# Fitting a helical minibinder to an Acetobacter CHRD domain-containing protein

The starting design is a 73-residue minibinder that lays two helices against its target, a CHRD domain-containing protein from Acetobacter. All structures and binding effects here are computed, and none has been tested experimentally.

Starting design: DDDEEERERFIDGAERLAARLYRRLRRARRDGAPEREIRSYESRLLRLADLVWDAVQDGNYDEARDEILALAA

Target: MTLPRKPVLRMVLAAGLLAAGTLAAPAHAQRSMLFSGTFAAEHGAPAQAHGNVVALYYAGAHVLRYTVTWNGLSGPVTIAHLHGPALPGKDGPPEVTVHGPYKSPLSGSVMLSADTERDLMDGRVYLNLHTQKYPNGEARAWLAKSE

The two are predicted to dock like this:
């Protein structure tokens, strides 16, 4: 009988109250940060798509690592992007291409530019899935910071 | 918990090596280094992030640490 392991990366770095010579980090600029979102339909697509994105941002490497799951799309994913900056209910331009192959679950990583990093920290980035029927995007998941 | 302490030490070390490698990438971009050199740094940073993720899931820190050191050499 094996006990479950704790696979989850600890994301919280407390500001150093005791440490001379350490810099206090703002809550939104932690070294590794967890983001997640649930897919919802976009661009008039039916609300049948479901799934989620879980992502970890490694601040030292400037790398976002993600796992994406989906089901219920009108057809195969043709391309996926991170889009931003955008406010809720609005579209943003593509900032990053999410690489295939586009089979669920999809895992991968991407380096973020300073602009995309800022947009992510501001809650203005979503990951979306494009299909042949919805070439401007069928489903999107807003990447919300997790505690 | 000994596993949690070991994981935290591993992550801290990996982040320091990642930051070092990223500074080299920033310098290479600033100095107009060849495209292949820029892509090499980027690939190493992407690989480092994957190694950290896998090690945290599997608990196999020693092998990951060795490869991360090689990436950041």

On binder helix 1, E4 and E15 reach target K6 and R31, while A18, Y22 and L25 lie along target A61, H62 and M111. Helix 2 covers a largely hydrophobic patch including target L56, Y58, V63 and M111, and its D50 pairs with target R65. Residues belong to the binder unless marked as the target's. Each design is made from, and compared with, the best so far, called the incumbent.

## The hydrophobic patch and its flanks

Q: L45 rests against target A61 and M111. What does L45→M do?

A: The design is predicted to bind much worse, and it cannot be placed reliably on the target. A longer, more flexible side chain may fit this spot less well than a branched one.

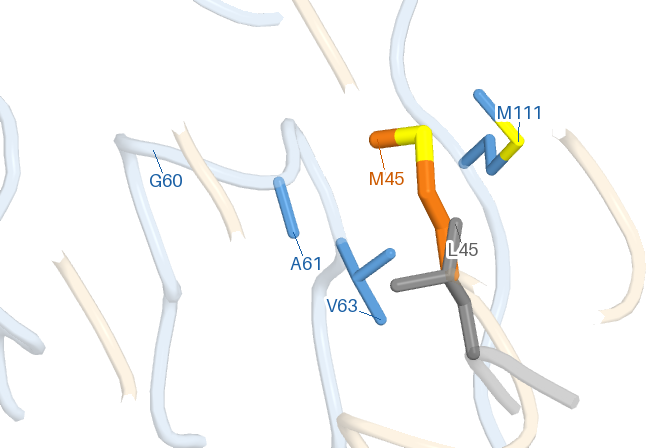
L45→M, with the old side chain gray, the new one orange, and target G60, A61, V63 and M111 blue. These views use one predicted model apiece and draw its polar contacts as dashes; some don't hold up in repeat predictions, and the text doesn't count them.

Q: L45 touches target A61 and M111, A49 meets target Y58 and V63, and W53 covers target L56 and R65. How do L45→T, A49→V and W53→H fare together?

A: Predicted binding is about the same, so the incumbent stays. T45 and V49 keep the old partners, but the binder shifts, H53 lacks the contact with target L56, and V52 leaves target Y58. Gains and losses may be cancelling.

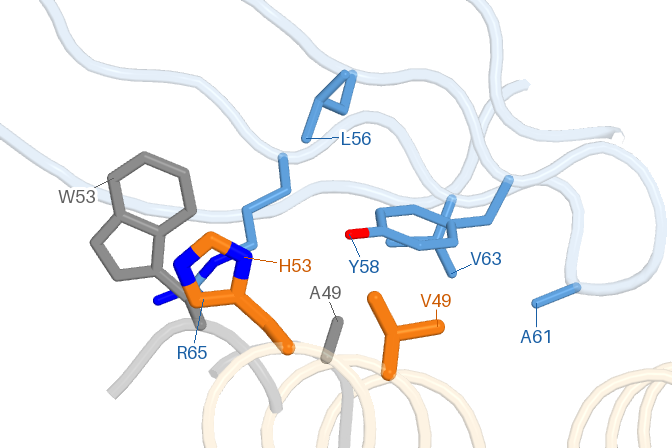
W53→H and A49→V beside target L56, Y58, V63 and R65.

Q: D12 only grazes target R31. What follows from D12→Y?

A: Binding is predicted to be essentially unchanged, and the change is dropped. Y12 finds no lasting partner, and E15 leaves target R31 as the binder moves. D12 seems to contribute little in this arrangement.

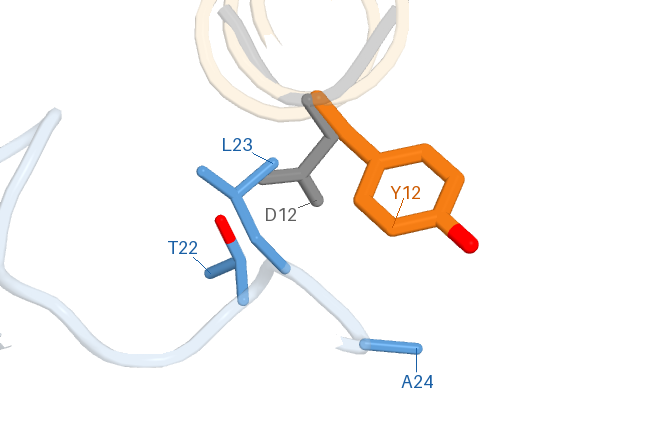
D12→Y near target T22, L23 and A24, with the old binder overlaid on the new pose.

Q: D1 has no regular partner, D12 brushes target R31, and E15 lies against that arginine. What about D1→A, D12→G and E15→Q?

A: This combination is predicted to bind much worse, with no dependable placement. Glycine may loosen helix 1, and removing acids near an arginine may weaken attraction, but the effects cannot be separated.

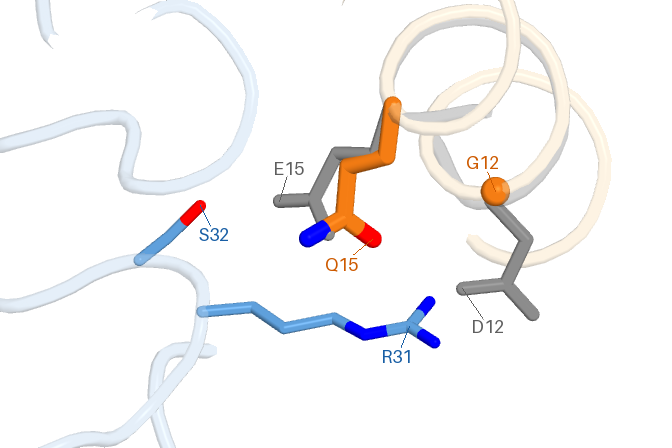
E15→Q and D12→G overlaid on the earlier pose, near target R31 and S32.

Q: R7 and I11 make no consistent contact, while Y22 lies on target H62 and M111. What comes of R7→V, I11→L and Y22→R?

A: Predicted binding is far worse, and the binder's position becomes uncertain. Losing the aromatic ring is a plausible cause, though the other changes could contribute.

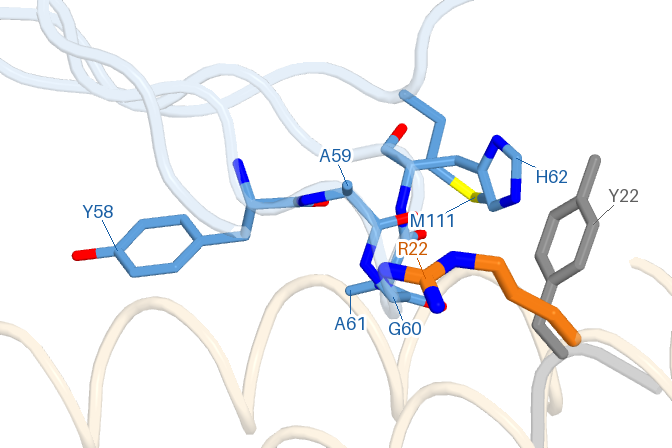
Y22→R overlaid on the earlier pose, near target A61, H62 and M111.

Q: E42, L45 and L46 all touch target M111. L45 also meets target A61, and L46 meets target V63, S109 and V110. How do E42→V, L45→Y and L46→W perform?

A: They are predicted to make binding much worse, leaving no convincing complex. The large rings probably crowd a surface that accommodates leucines.

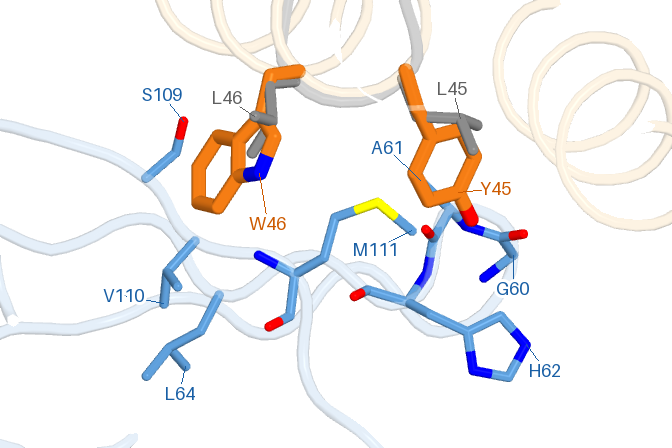
L46→W and L45→Y overlaid on the earlier pose, near target A61, S109, V110 and M111.

Q: A49 faces target Y58 and V63, W53 covers target L56 and R65, and V56 skims target V8. What happens with A49→M, W53→D and V56→Y?

A: The design is predicted to bind far worse and has no settled placement. Aspartate cannot supply tryptophan's broad surface, and methionine may be too long, but neither is tested alone.

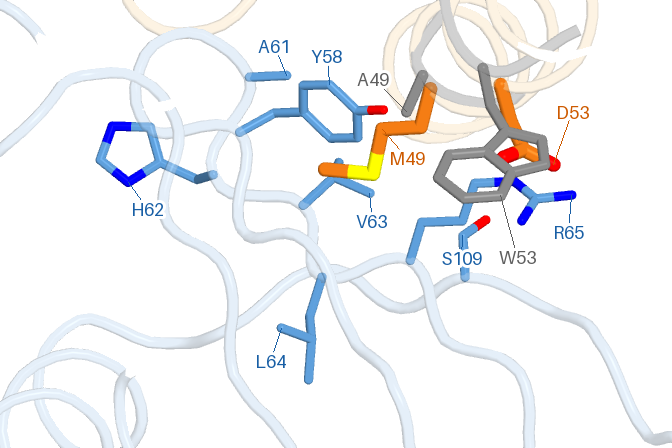
A49→M and W53→D overlaid on the earlier pose, near target Y58, V63 and R65.

## Helix 1 and target R31

Q: E4 forms a salt bridge with target K6, R7 has no regular partner, and E15 touches target R31. What do the charge reversals E4→R, R7→E and E15→R do?

A: Binding is predicted to be worse, and the arrangement is uncertain. Arginines at 4 and 15 would face positive target residues, so repulsion is a reasonable guess.

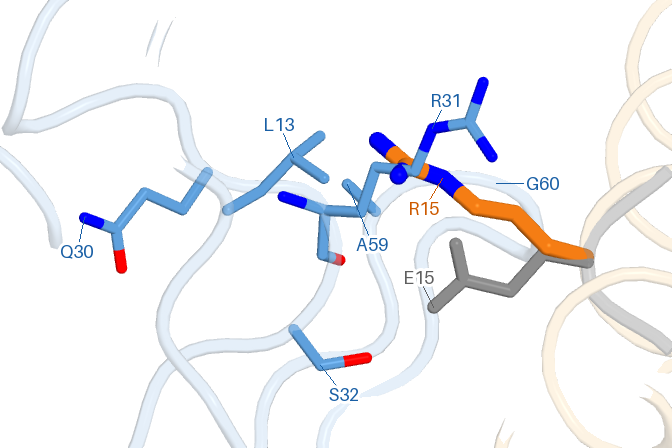
E15→R overlaid on the earlier pose, near target Q30, R31 and G60.

Q: D1, E8 and I11 all lack lasting contact with the target. What is the effect of D1→S, E8→D and I11→Q?

A: This design is predicted to bind much better and becomes the incumbent. The binder shifts, and D8 and Q11 replace E15 against target R31, while S1 stays free. An acid and an amide plausibly suit the arginine, although no single change can take the credit.

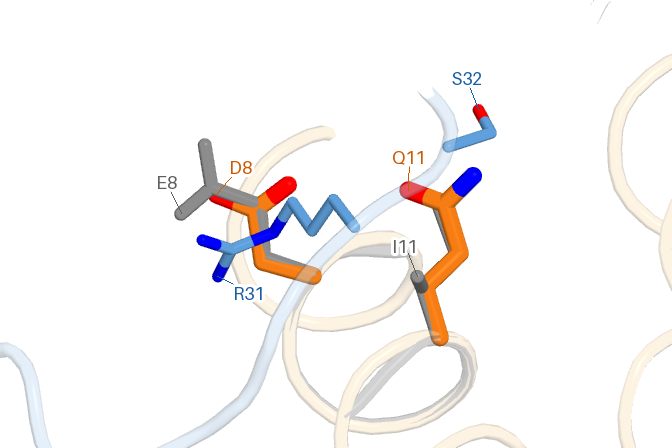
E8→D and I11→Q near target R31 and S32, with the old binder overlaid on the new pose.

Q: Q11 now sits against target R31. How does Q11→Y compare?

A: It is predicted to bind much worse. Y11 meets target H28 instead, and D8 leaves target R31. E15 returns to that arginine, giving up a hydrogen bond it makes in the incumbent to the backbone of target G60. The ring appears to displace this polar arrangement.

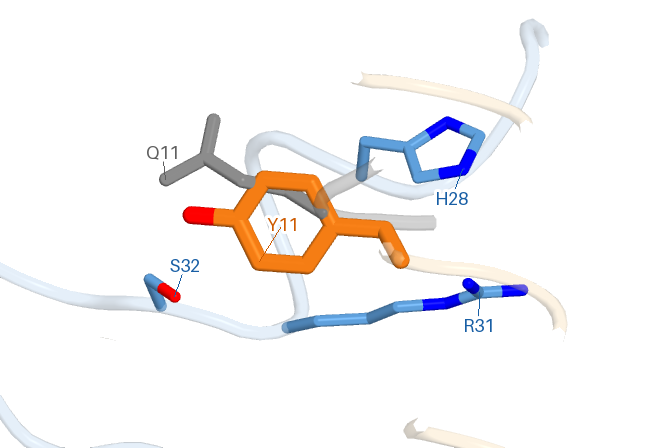
Q11→Y beside target H28, R31 and S32.

Q: E15 hydrogen-bonds to the backbone of target G60. What does E15→Q do alone?

A: Much worse binding is predicted, with no trustworthy placement. Glutamine is nearly the same size as glutamate, which suggests that the negative charge matters, perhaps for accepting that bond or complementing nearby target R31.

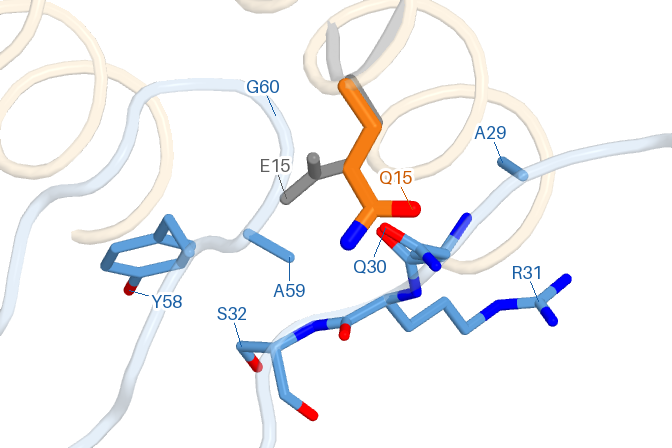
E15→Q overlaid on the earlier pose, near target R31, A59 and G60.

## Around target Y58, V63 and R65

Q: Y22 touches target H62 and M111, L45 touches target A61 and M111, and D50 forms a salt bridge with target R65. What results from Y22→V, L45→S and D50→N?

A: The design is predicted to bind far worse, and no clear complex emerges. Reduced hydrophobic surface, the loss of the charge pair, or both could be responsible.

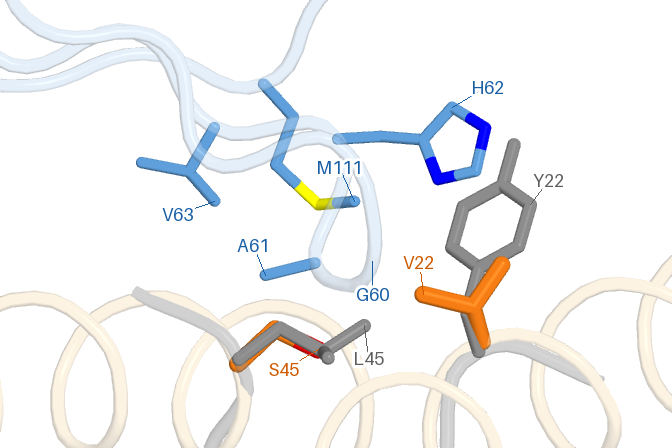
Y22→V and L45→S overlaid on the earlier pose, near target A61, H62 and M111.

Q: A49 points its methyl group at target Y58 and V63. How does A49→V fare by itself?

A: Predicted binding is better, and the change is carried forward. With a shift of the binder, V49 keeps those partners and also reaches target R65. Valine probably fills space that alanine leaves empty, a benefit that its earlier companions T45 and H53 may have masked.

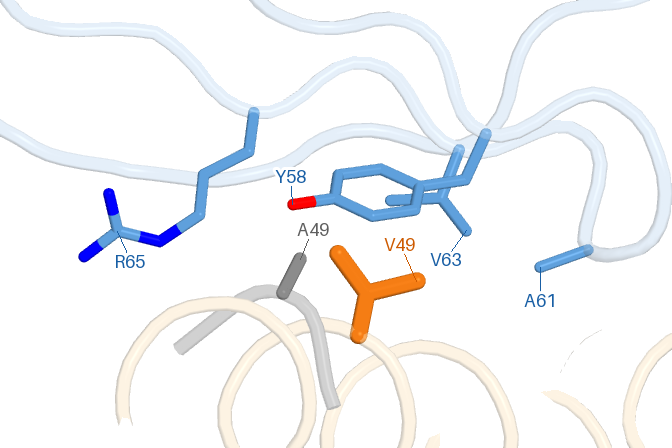
A49→V among target Y58, A61, V63 and R65.

Q: E15 bonds to the backbone of target G60, L46 touches target V63 and S109 through M111, and W53 now meets target M11, L56 and R65. What about E15→D, L46→I and W53→Y?

A: Together they are predicted to bind better, giving a new incumbent. D15 only brushes target R31, I46 rests on target V63, and Y53 covers target L56 and R65. The binder moves, and D50 gains a hydrogen bond to target S109, while Y22 leaves target M111 and V49 leaves target R65. The new seating may outweigh these losses, but the contacts do not clearly explain the gain.

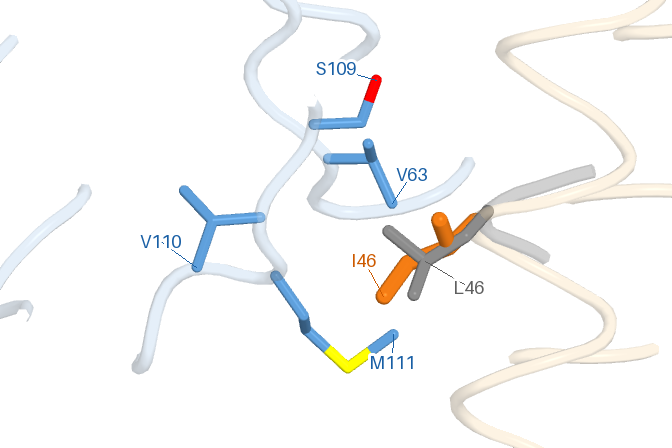
L46→I beside target V63, S109, V110 and M111.

## The rim and the target loop at G60 and A61

Q: D12 now forms a salt bridge with target R31, E42 lies on target M111, and D54 grazes target R65. What follows from D12→L, E42→I and D54→L?

A: Binding is predicted to be much worse. Neither leucine holds a contact, although I42 keeps target M111 and V52 settles against target Y58 as the binder shifts. The lost salt bridge is a likely cause, since D12 lacked that bridge when tyrosine replaced it harmlessly.

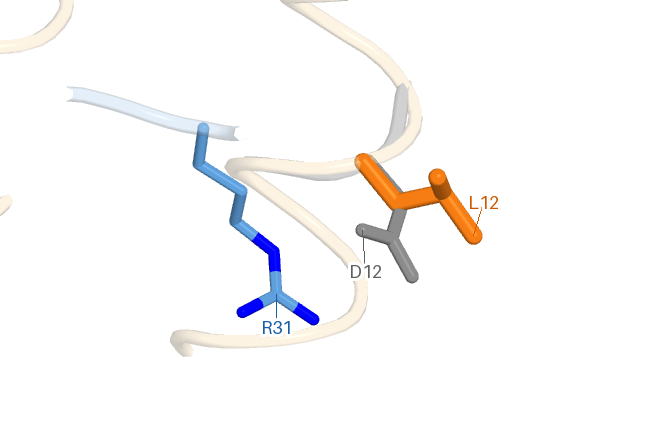
D12→L near target R31, with the old binder overlaid on the new pose.

Q: R20 has no persistent partner on the target. What does R20→Q do?

A: The prediction hardly moves, and the incumbent stays. Q20 finds no partner either, so this position probably lies outside the interface.

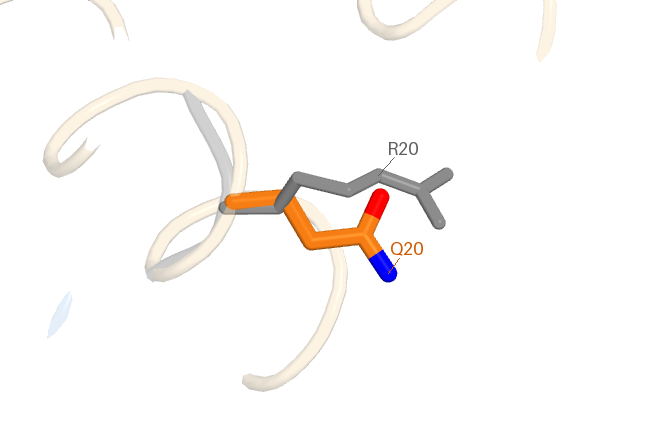
R20→Q with the old binder overlaid on the new pose and no target residue near enough to draw.

Q: D15 skims target R31, Y22 touches target H62, and Y53 covers target L56 and R65. How do D15→A, Y22→R and Y53→F perform?

A: The design is predicted to bind much worse. A15 makes no lasting contact, yet F53 keeps its partners, and R22 lies against target A61 and H62, hydrogen-bonding to that histidine and the backbone of target G60. These contacts do not explain the loss. Removing the acid or partly burying an arginine might cost more than the new bonds return.

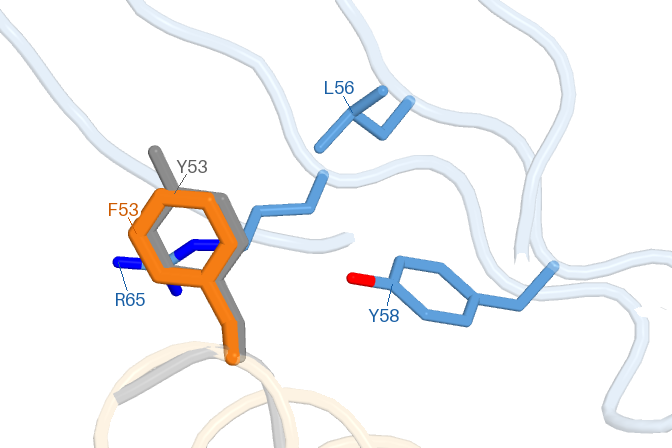
Y53→F near target L56, Y58 and R65, with the old binder overlaid on the new pose.

Q: A18 rests on target A61. What happens with A18→G?

A: Predicted binding stays about level, and alanine is retained. G18 only brushes target G60 and A61, suggesting that the methyl group adds little.

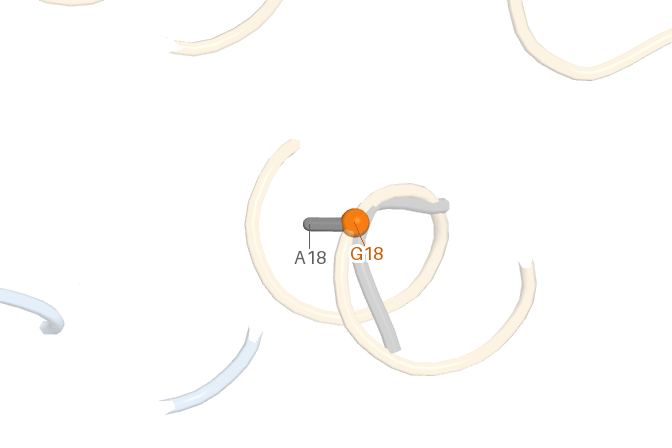
A18→G with the old binder overlaid on the new pose and no target residue near enough to draw.

Q: A18 touches target A61, while R29 grazes target M111 and V52 grazes target Y58. What comes of A18→M, R29→E and V52→F?

A: This design is predicted to bind far worse. M18 meets target Y58 and A61, F52 also presses on target Y58, and E29 has no regular partner. The binder shifts, so the added bulk may be levering it from a better seat.

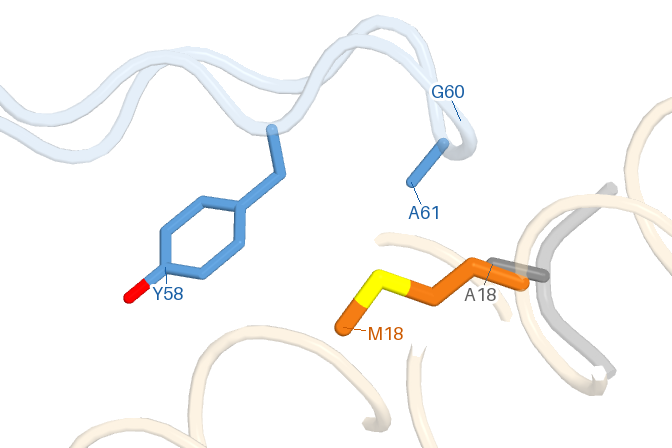
A18→M beside target Y58, G60 and A61.

## The whole interface

The best design overall carries D1→S, E8→D, I11→Q, E15→D, L46→I, A49→V and W53→Y. It is predicted to bind much better than the starting design, and its interface is modelled with confidence.

Final design: SDDEEERDRFQDGADRLAARLYRRLRRARRDGAPEREIRSYESRLIRLVDLVYDAVQDGNYDEARDEILALAA

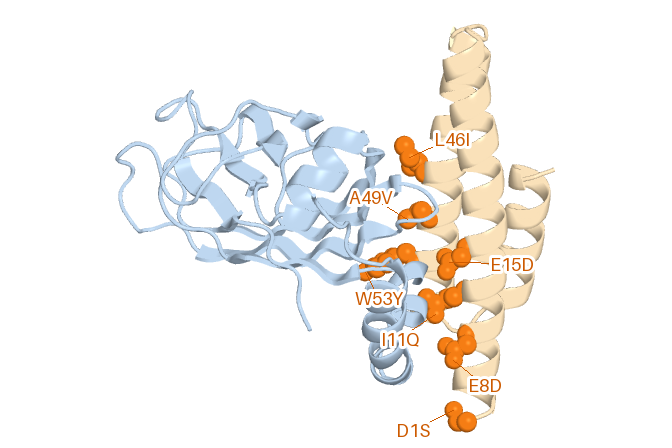
The final complex, with the target pale blue, the binder pale orange and side chains that differ from the start as orange spheres.

Around target R31, the predictions favor polar and acidic side chains: D8, Q11 and the salt-bridging D12. They also favor an acid at 15, since every design lacking one is predicted to bind worse.

Across the hydrophobic patch, they favor moderately sized, branched residues: L45 against target A61 and M111, I46 against target V63, and V49 against target Y58 and V63. L25 and E42 also cover target M111. At the borders, they favor a small residue at 18, aromatic rings at 22 and 53 facing target H62 and target L56 and R65 respectively, and D50 linking target R65 and S109.

The clearest things to avoid are methionine at 45, tyrosine at 11 and glutamine at 15, each tested alone. Combined changes also argue, less directly, against bulky residues near target Y58 and A61, positive charge facing target R31, and hydrophobic replacements for the rim's acids.